# Fitting a minibinder to a MerR family regulator

The target is a MerR family transcriptional regulator from Pseudomonadota, possibly just one domain of it. The site comprises two leucine-rich helical stretches and the loop between them. All structures and binding effects described here are computed rather than measured.

Target sequence: MSTTPKRVATRAATAEPATELTLLDISRTCAVQTDFILELIEEGVLAPLAGSAPGSWRFTTVQTRQVTVAARLQRDLGVNPAGAALALQLLDELETLRAQLAASASDDDSGPSSTRSD

Starting binder, 64 residues: MDKSIIDVLLKYYDKLIKEAGMSPEEAARFLKEILKYYIEKQGIPEEEAKELIKEFEKEIKKLQ

Each candidate modifies the current lead, initially the starting binder, and its substitutions carry forward only if it takes over that role.

## The two contact helices

For the binder carrying K11Y/Y12V, predicted association is strongly disfavored relative to the current lead. Binder Lys11 originally forms a salt bridge with target Glu93, while Tyr12 hydrogen-bonds to that glutamate and lies against target Leu86, Gln89 and Leu90. The candidate cannot be placed reliably, but losing both polar partners of Glu93 and a broad ring is plausibly costly.

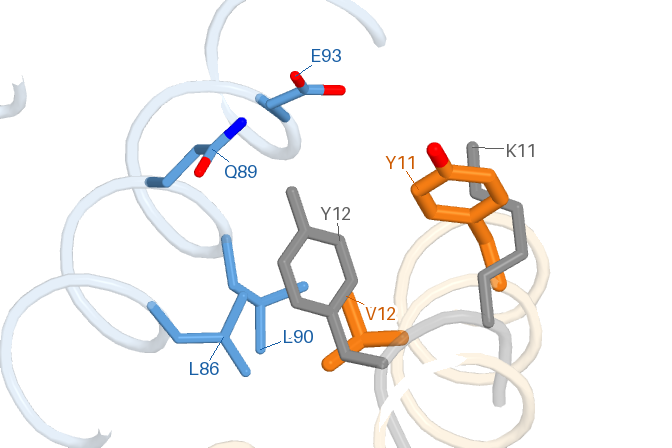
K11Y/Y12V beside target Leu86, Gln89, Leu90 and Glu93, with old side chains gray, new ones orange and target residues blue. In every panel, a dashed line is a polar contact in that particular model; the text counts only contacts that most of the models share.

With E33A/K41E, the binder is expected to bind as before. Binder Ala33 keeps the contact with target Leu77. Glu41 removes a positive charge near target Arg65 but finds no steady partner, which may explain the lack of gain.

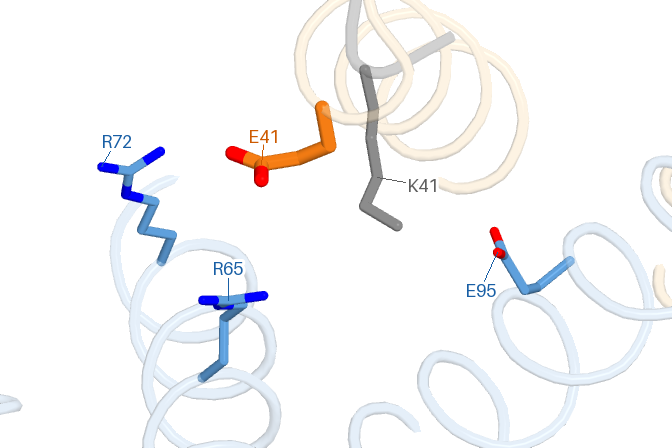
K41E with target Arg65, Arg72 and Glu95.

The L31R/I34K candidate shows greatly reduced predicted binding. In the lead, binder Ile34 nestles against target Leu73, Leu90 and Leu91, while Leu31 only grazes Leu90. No dependable arrangement emerges for the candidate; charged side chains probably suit this greasy patch poorly.

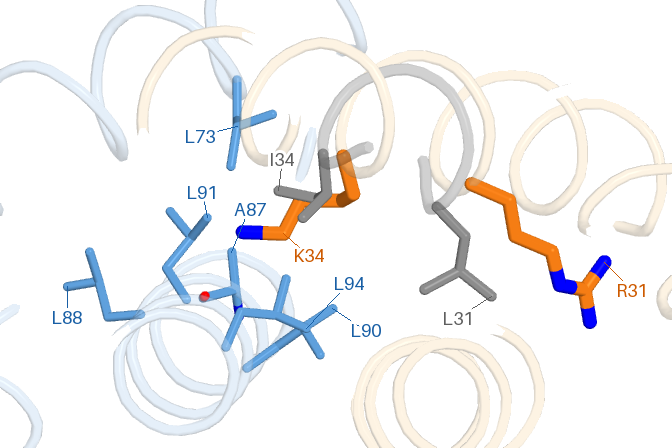
L31R/I34K overlaid on the lead's pose, with target Leu73, Leu90 and Leu91.

For K15F/A20D/L31V, modelled association is much less favorable than for the current lead. Binder Lys15 normally rests on target Leu86, and Ala20 meets target Ala82 while its backbone hydrogen-bonds to Asn80. Aspartate may crowd that close approach, but the new geometry is uncertain, and any of the three substitutions could be responsible.

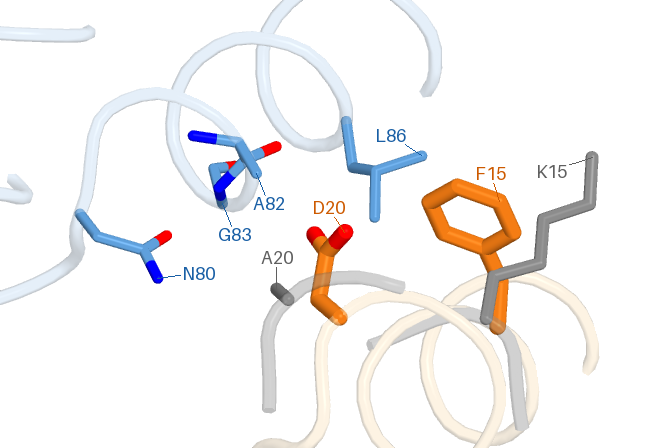
K15F/A20D overlaid on the lead's pose, with target Asn80, Ala82, Gly83 and Leu86.

With I5V/V8E/K41R in place, predicted binding stays about the same. Binder Arg41 gains a salt bridge to target Glu95, but Val5 retreats from target Leu97. Glu8 brings negative charge beside target Glu93, whose bridge to binder Lys11 disappears. These effects may cancel.

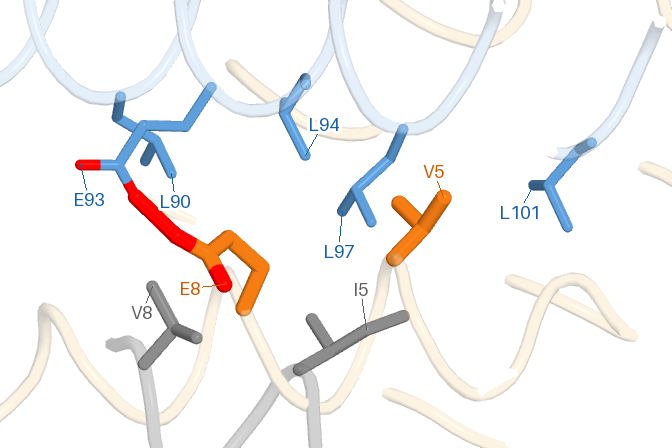
I5V/V8E with target Glu93, Leu94 and Leu97.

The Y12I/L16P candidate shows reduced computed binding. Both original side chains touch target Leu86, and their replacements cannot be confidently located. Isoleucine lacks tyrosine's hydrogen-bonding hydroxyl, and proline tends to break helices, so either could contribute.

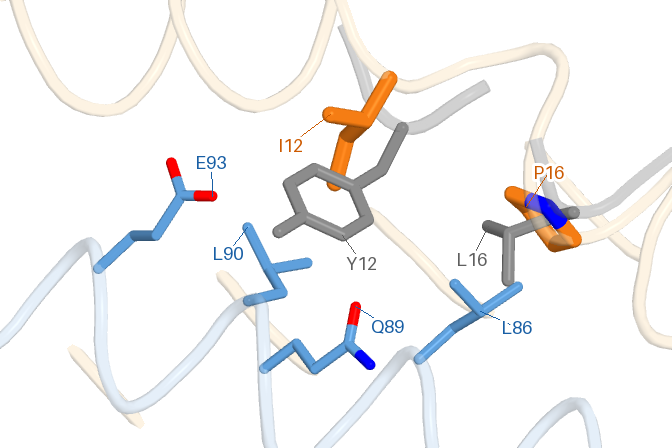
Y12I/L16P overlaid on the lead's pose, with target Leu86, Gln89, Leu90 and Glu93.

## Around the aromatic side chains

For K15H/F30Y, predicted association is on par with the current lead. Binder His15 still meets target Leu86. Tyr30 retains target Leu77, Val79 and Ala87 and adds a hydrogen bond to the Gly83 backbone, but gives up Leu73. The site appears to accept either ring.

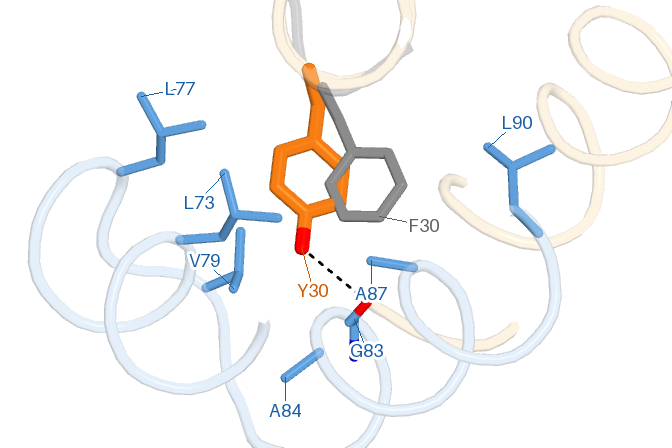
F30Y with target Leu73, Leu77, Val79, Gly83 and Ala87.

Given Y37L/K41N, the binder is predicted to hold the target about as tightly as before. Binder position 37 trades target Val69 and Leu91 for Leu73, apparently an even exchange of nonpolar contacts. Asn41 removes the like charge near target Arg65 without forming a lasting interaction.

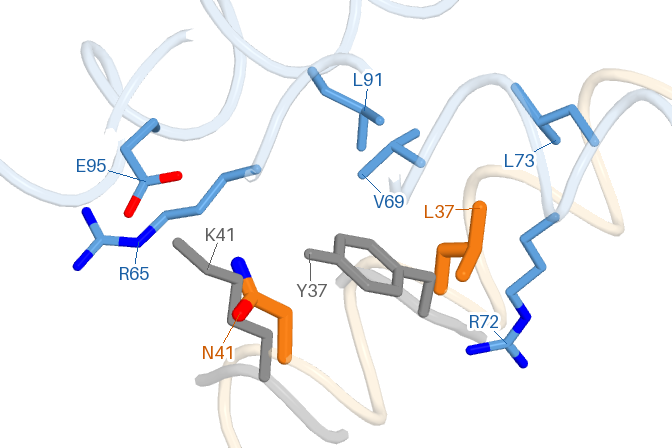
Y37L/K41N with target Arg65, Val69, Leu73 and Leu91.

The Y12L/L31D candidate shows sharply reduced predicted binding, with no trustworthy placement on the target. Leucine cannot reproduce binder Tyr12's hydrogen bond to target Glu93. Binder Leu31 has little target contact to lose, so aspartate there might instead unsettle the binder's own fold.

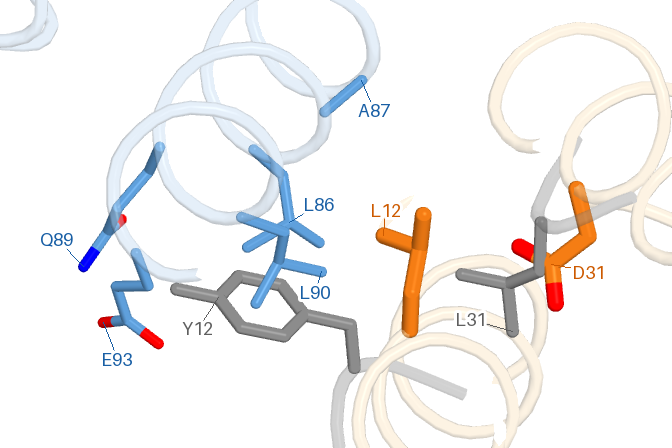
Y12L/L31D with target Leu86, Gln89, Leu90 and Glu93.

## Along the target's leucine surface

For V8T/E26L/Y37I, predicted association is favored, and this candidate becomes the current lead. Binder Thr8 keeps target Leu94 and adds Glu93. Leu26 reaches target Leu77, whereas the glutamate had no steady contact, and Ile37 adds target Arg72 to Val69 and Leu91. Binder Glu33 also gains a salt bridge to Arg72, though it nears target Asp76. Broader packing may explain the gain, which cannot be assigned to one substitution.

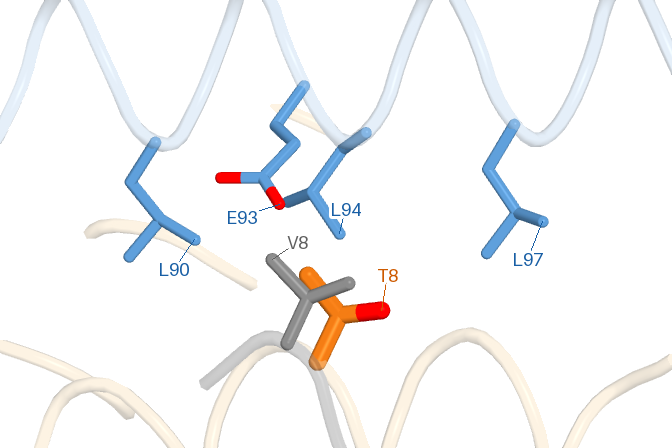
V8T with target Leu90, Glu93, Leu94 and Leu97.

Once L16A/I34T is introduced, the binder is predicted to bind more tightly, and both substitutions carry forward. Binder Ala16 largely withdraws from target Leu86, while Thr34 keeps target Ala87, Leu90 and Leu91 but releases Leu73. Binder Phe30 now reaches Leu86 while losing target Val79, and Ile37 picks up Leu73. The smaller side chains may let their neighbors settle closer.

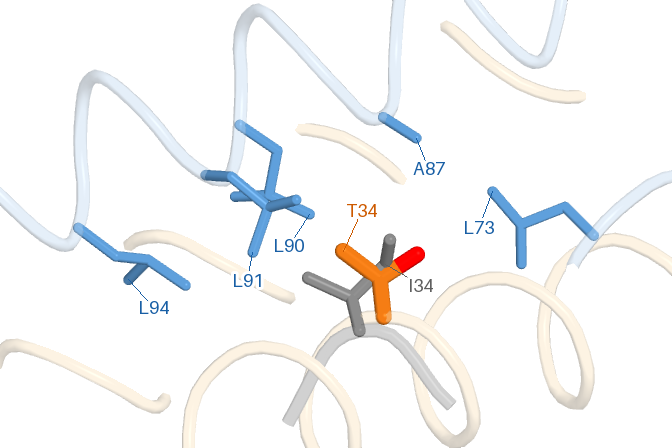
I34T with target Leu73, Ala87, Leu90 and Leu91.

The M1S/L9V candidate shows improved computed binding and becomes the current lead. Binder Ser1 gives up most of methionine's contact with target Leu101, but Val9 spans target Leu90 and Leu94, where leucine met only Leu90. Binder Phe30 also regains target Val79. A snugger central fit may outweigh the loss at the terminus.

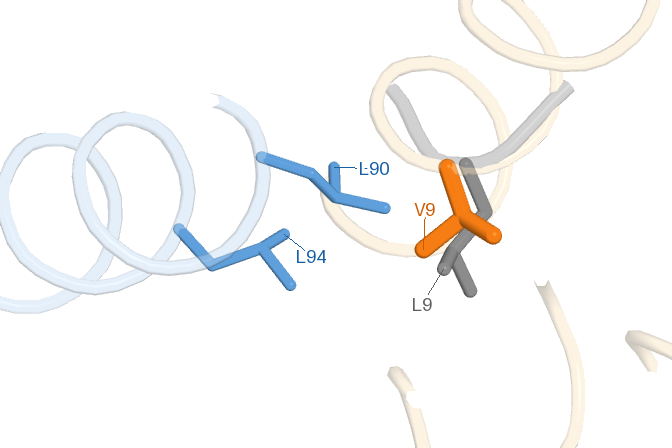
L9V with target Leu90 and Leu94.

## The rim and the center

For S1Q/K11M/I44K, modelled association is comparable to that of the current lead. Binder positions 1 and 44 lose faint contacts with target Leu101 and Arg98, respectively, and Met11 forfeits the salt bridge to target Glu93. That bridge therefore seems dispensable.

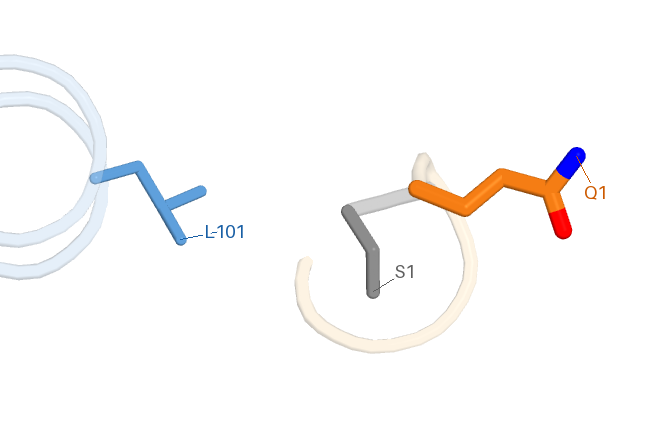
S1Q with target Leu101.

With A16G/L31R, the binder is expected to bind far more loosely. Binder Gly16 still brushes target Leu86, and Arg31 has no stable target partner. Elsewhere, binder Val9 loses target Leu90, and binder Met22 and Phe30 lose target Val79. These indirect losses suggest disturbed helix packing, from glycine's flexibility, arginine's charge or both.

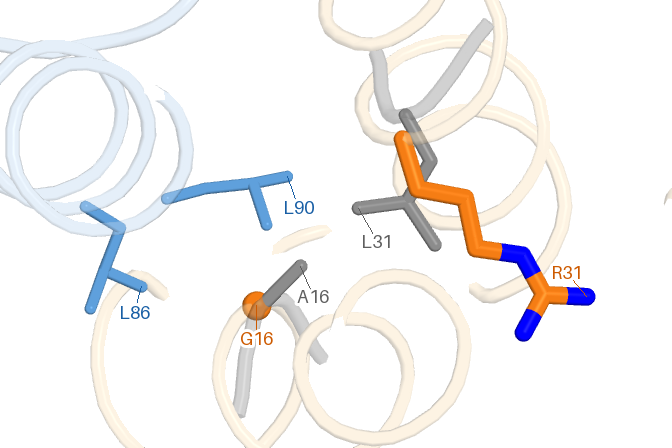
A16G/L31R with target Leu86 and Leu90.

The V9I/K11N candidate shows essentially unchanged predicted binding. Binder Ile9 covers target Leu90 and Leu94 just as valine does. Asn11 drops the bridge to target Glu93, again at no evident cost.

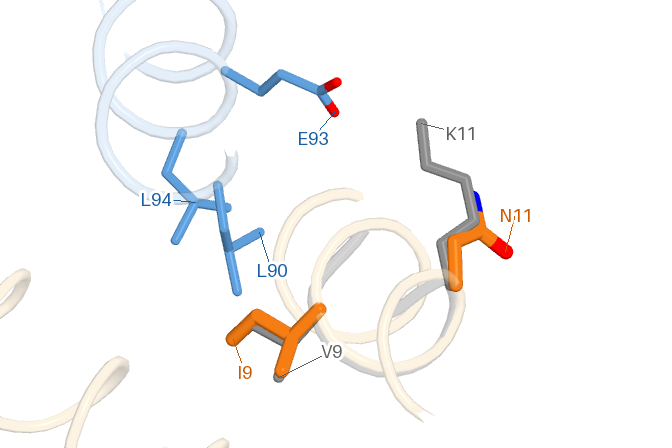
V9I/K11N with target Leu90, Glu93 and Leu94.

For K15W/F30G/E55H, predicted association is disfavored relative to the current lead. Binder Phe30 sits among target Leu73, Val79, Gly83, Leu86 and Ala87, whereas Gly30 merely skims Leu73 and Leu77. Binder Trp15 touches target Leu86 less than lysine does, and position 55 makes no steady contact either way. The missing ring is a likely cause, though it is not tested alone.

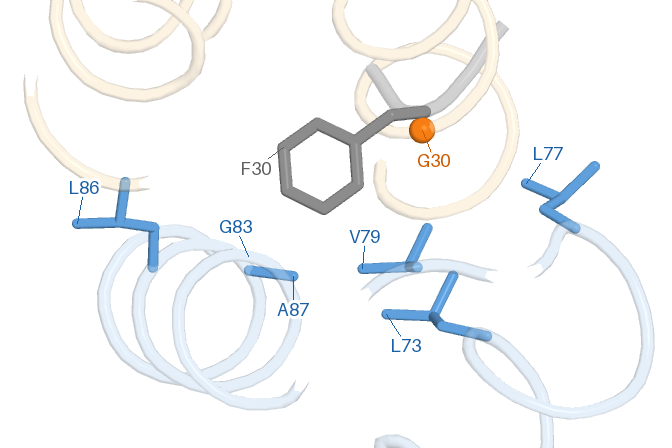
F30G with target Leu73, Leu77, Val79, Gly83, Leu86 and Ala87.

## The whole interface

The best design carries M1S/V8T/L9V/L16A/E26L/I34T/Y37I and is predicted to bind far better than the starting binder.

Final sequence: SDKSIIDTVLKYYDKAIKEAGMSPELAARFLKETLKIYIEKQGIPEEEAKELIKEFEKEIKKLQ

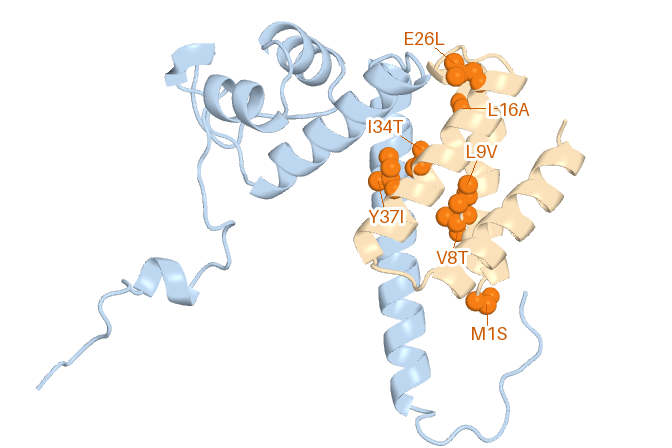
The final complex, with the target pale blue, the binder pale orange and side chains that differ from the start as orange spheres.

The predictions favor two aromatic anchors on the binder: Tyr12, lying across target Leu86 and Leu90 and hydrogen-bonding to Gln89 and Glu93, and phenylalanine or tyrosine at position 30, near target Val79 and Ala87. Around them, they favor compact, beta-branched side chains against the target's leucines: threonine at 8 and 34, valine or isoleucine at 9, and isoleucine at 37. Binder Ala16 and Leu26 also accompany predicted gains, while the charges at 11 and 41 appear negotiable.

Because substitutions come in groups, the cautions are inferences. The predictions favor keeping binder Leu31 despite its scant target contact, since every candidate replacing it fares far worse. They also argue against removing either anchor ring, placing lysine at 34 or aspartate at 20, and putting proline or glycine at 16.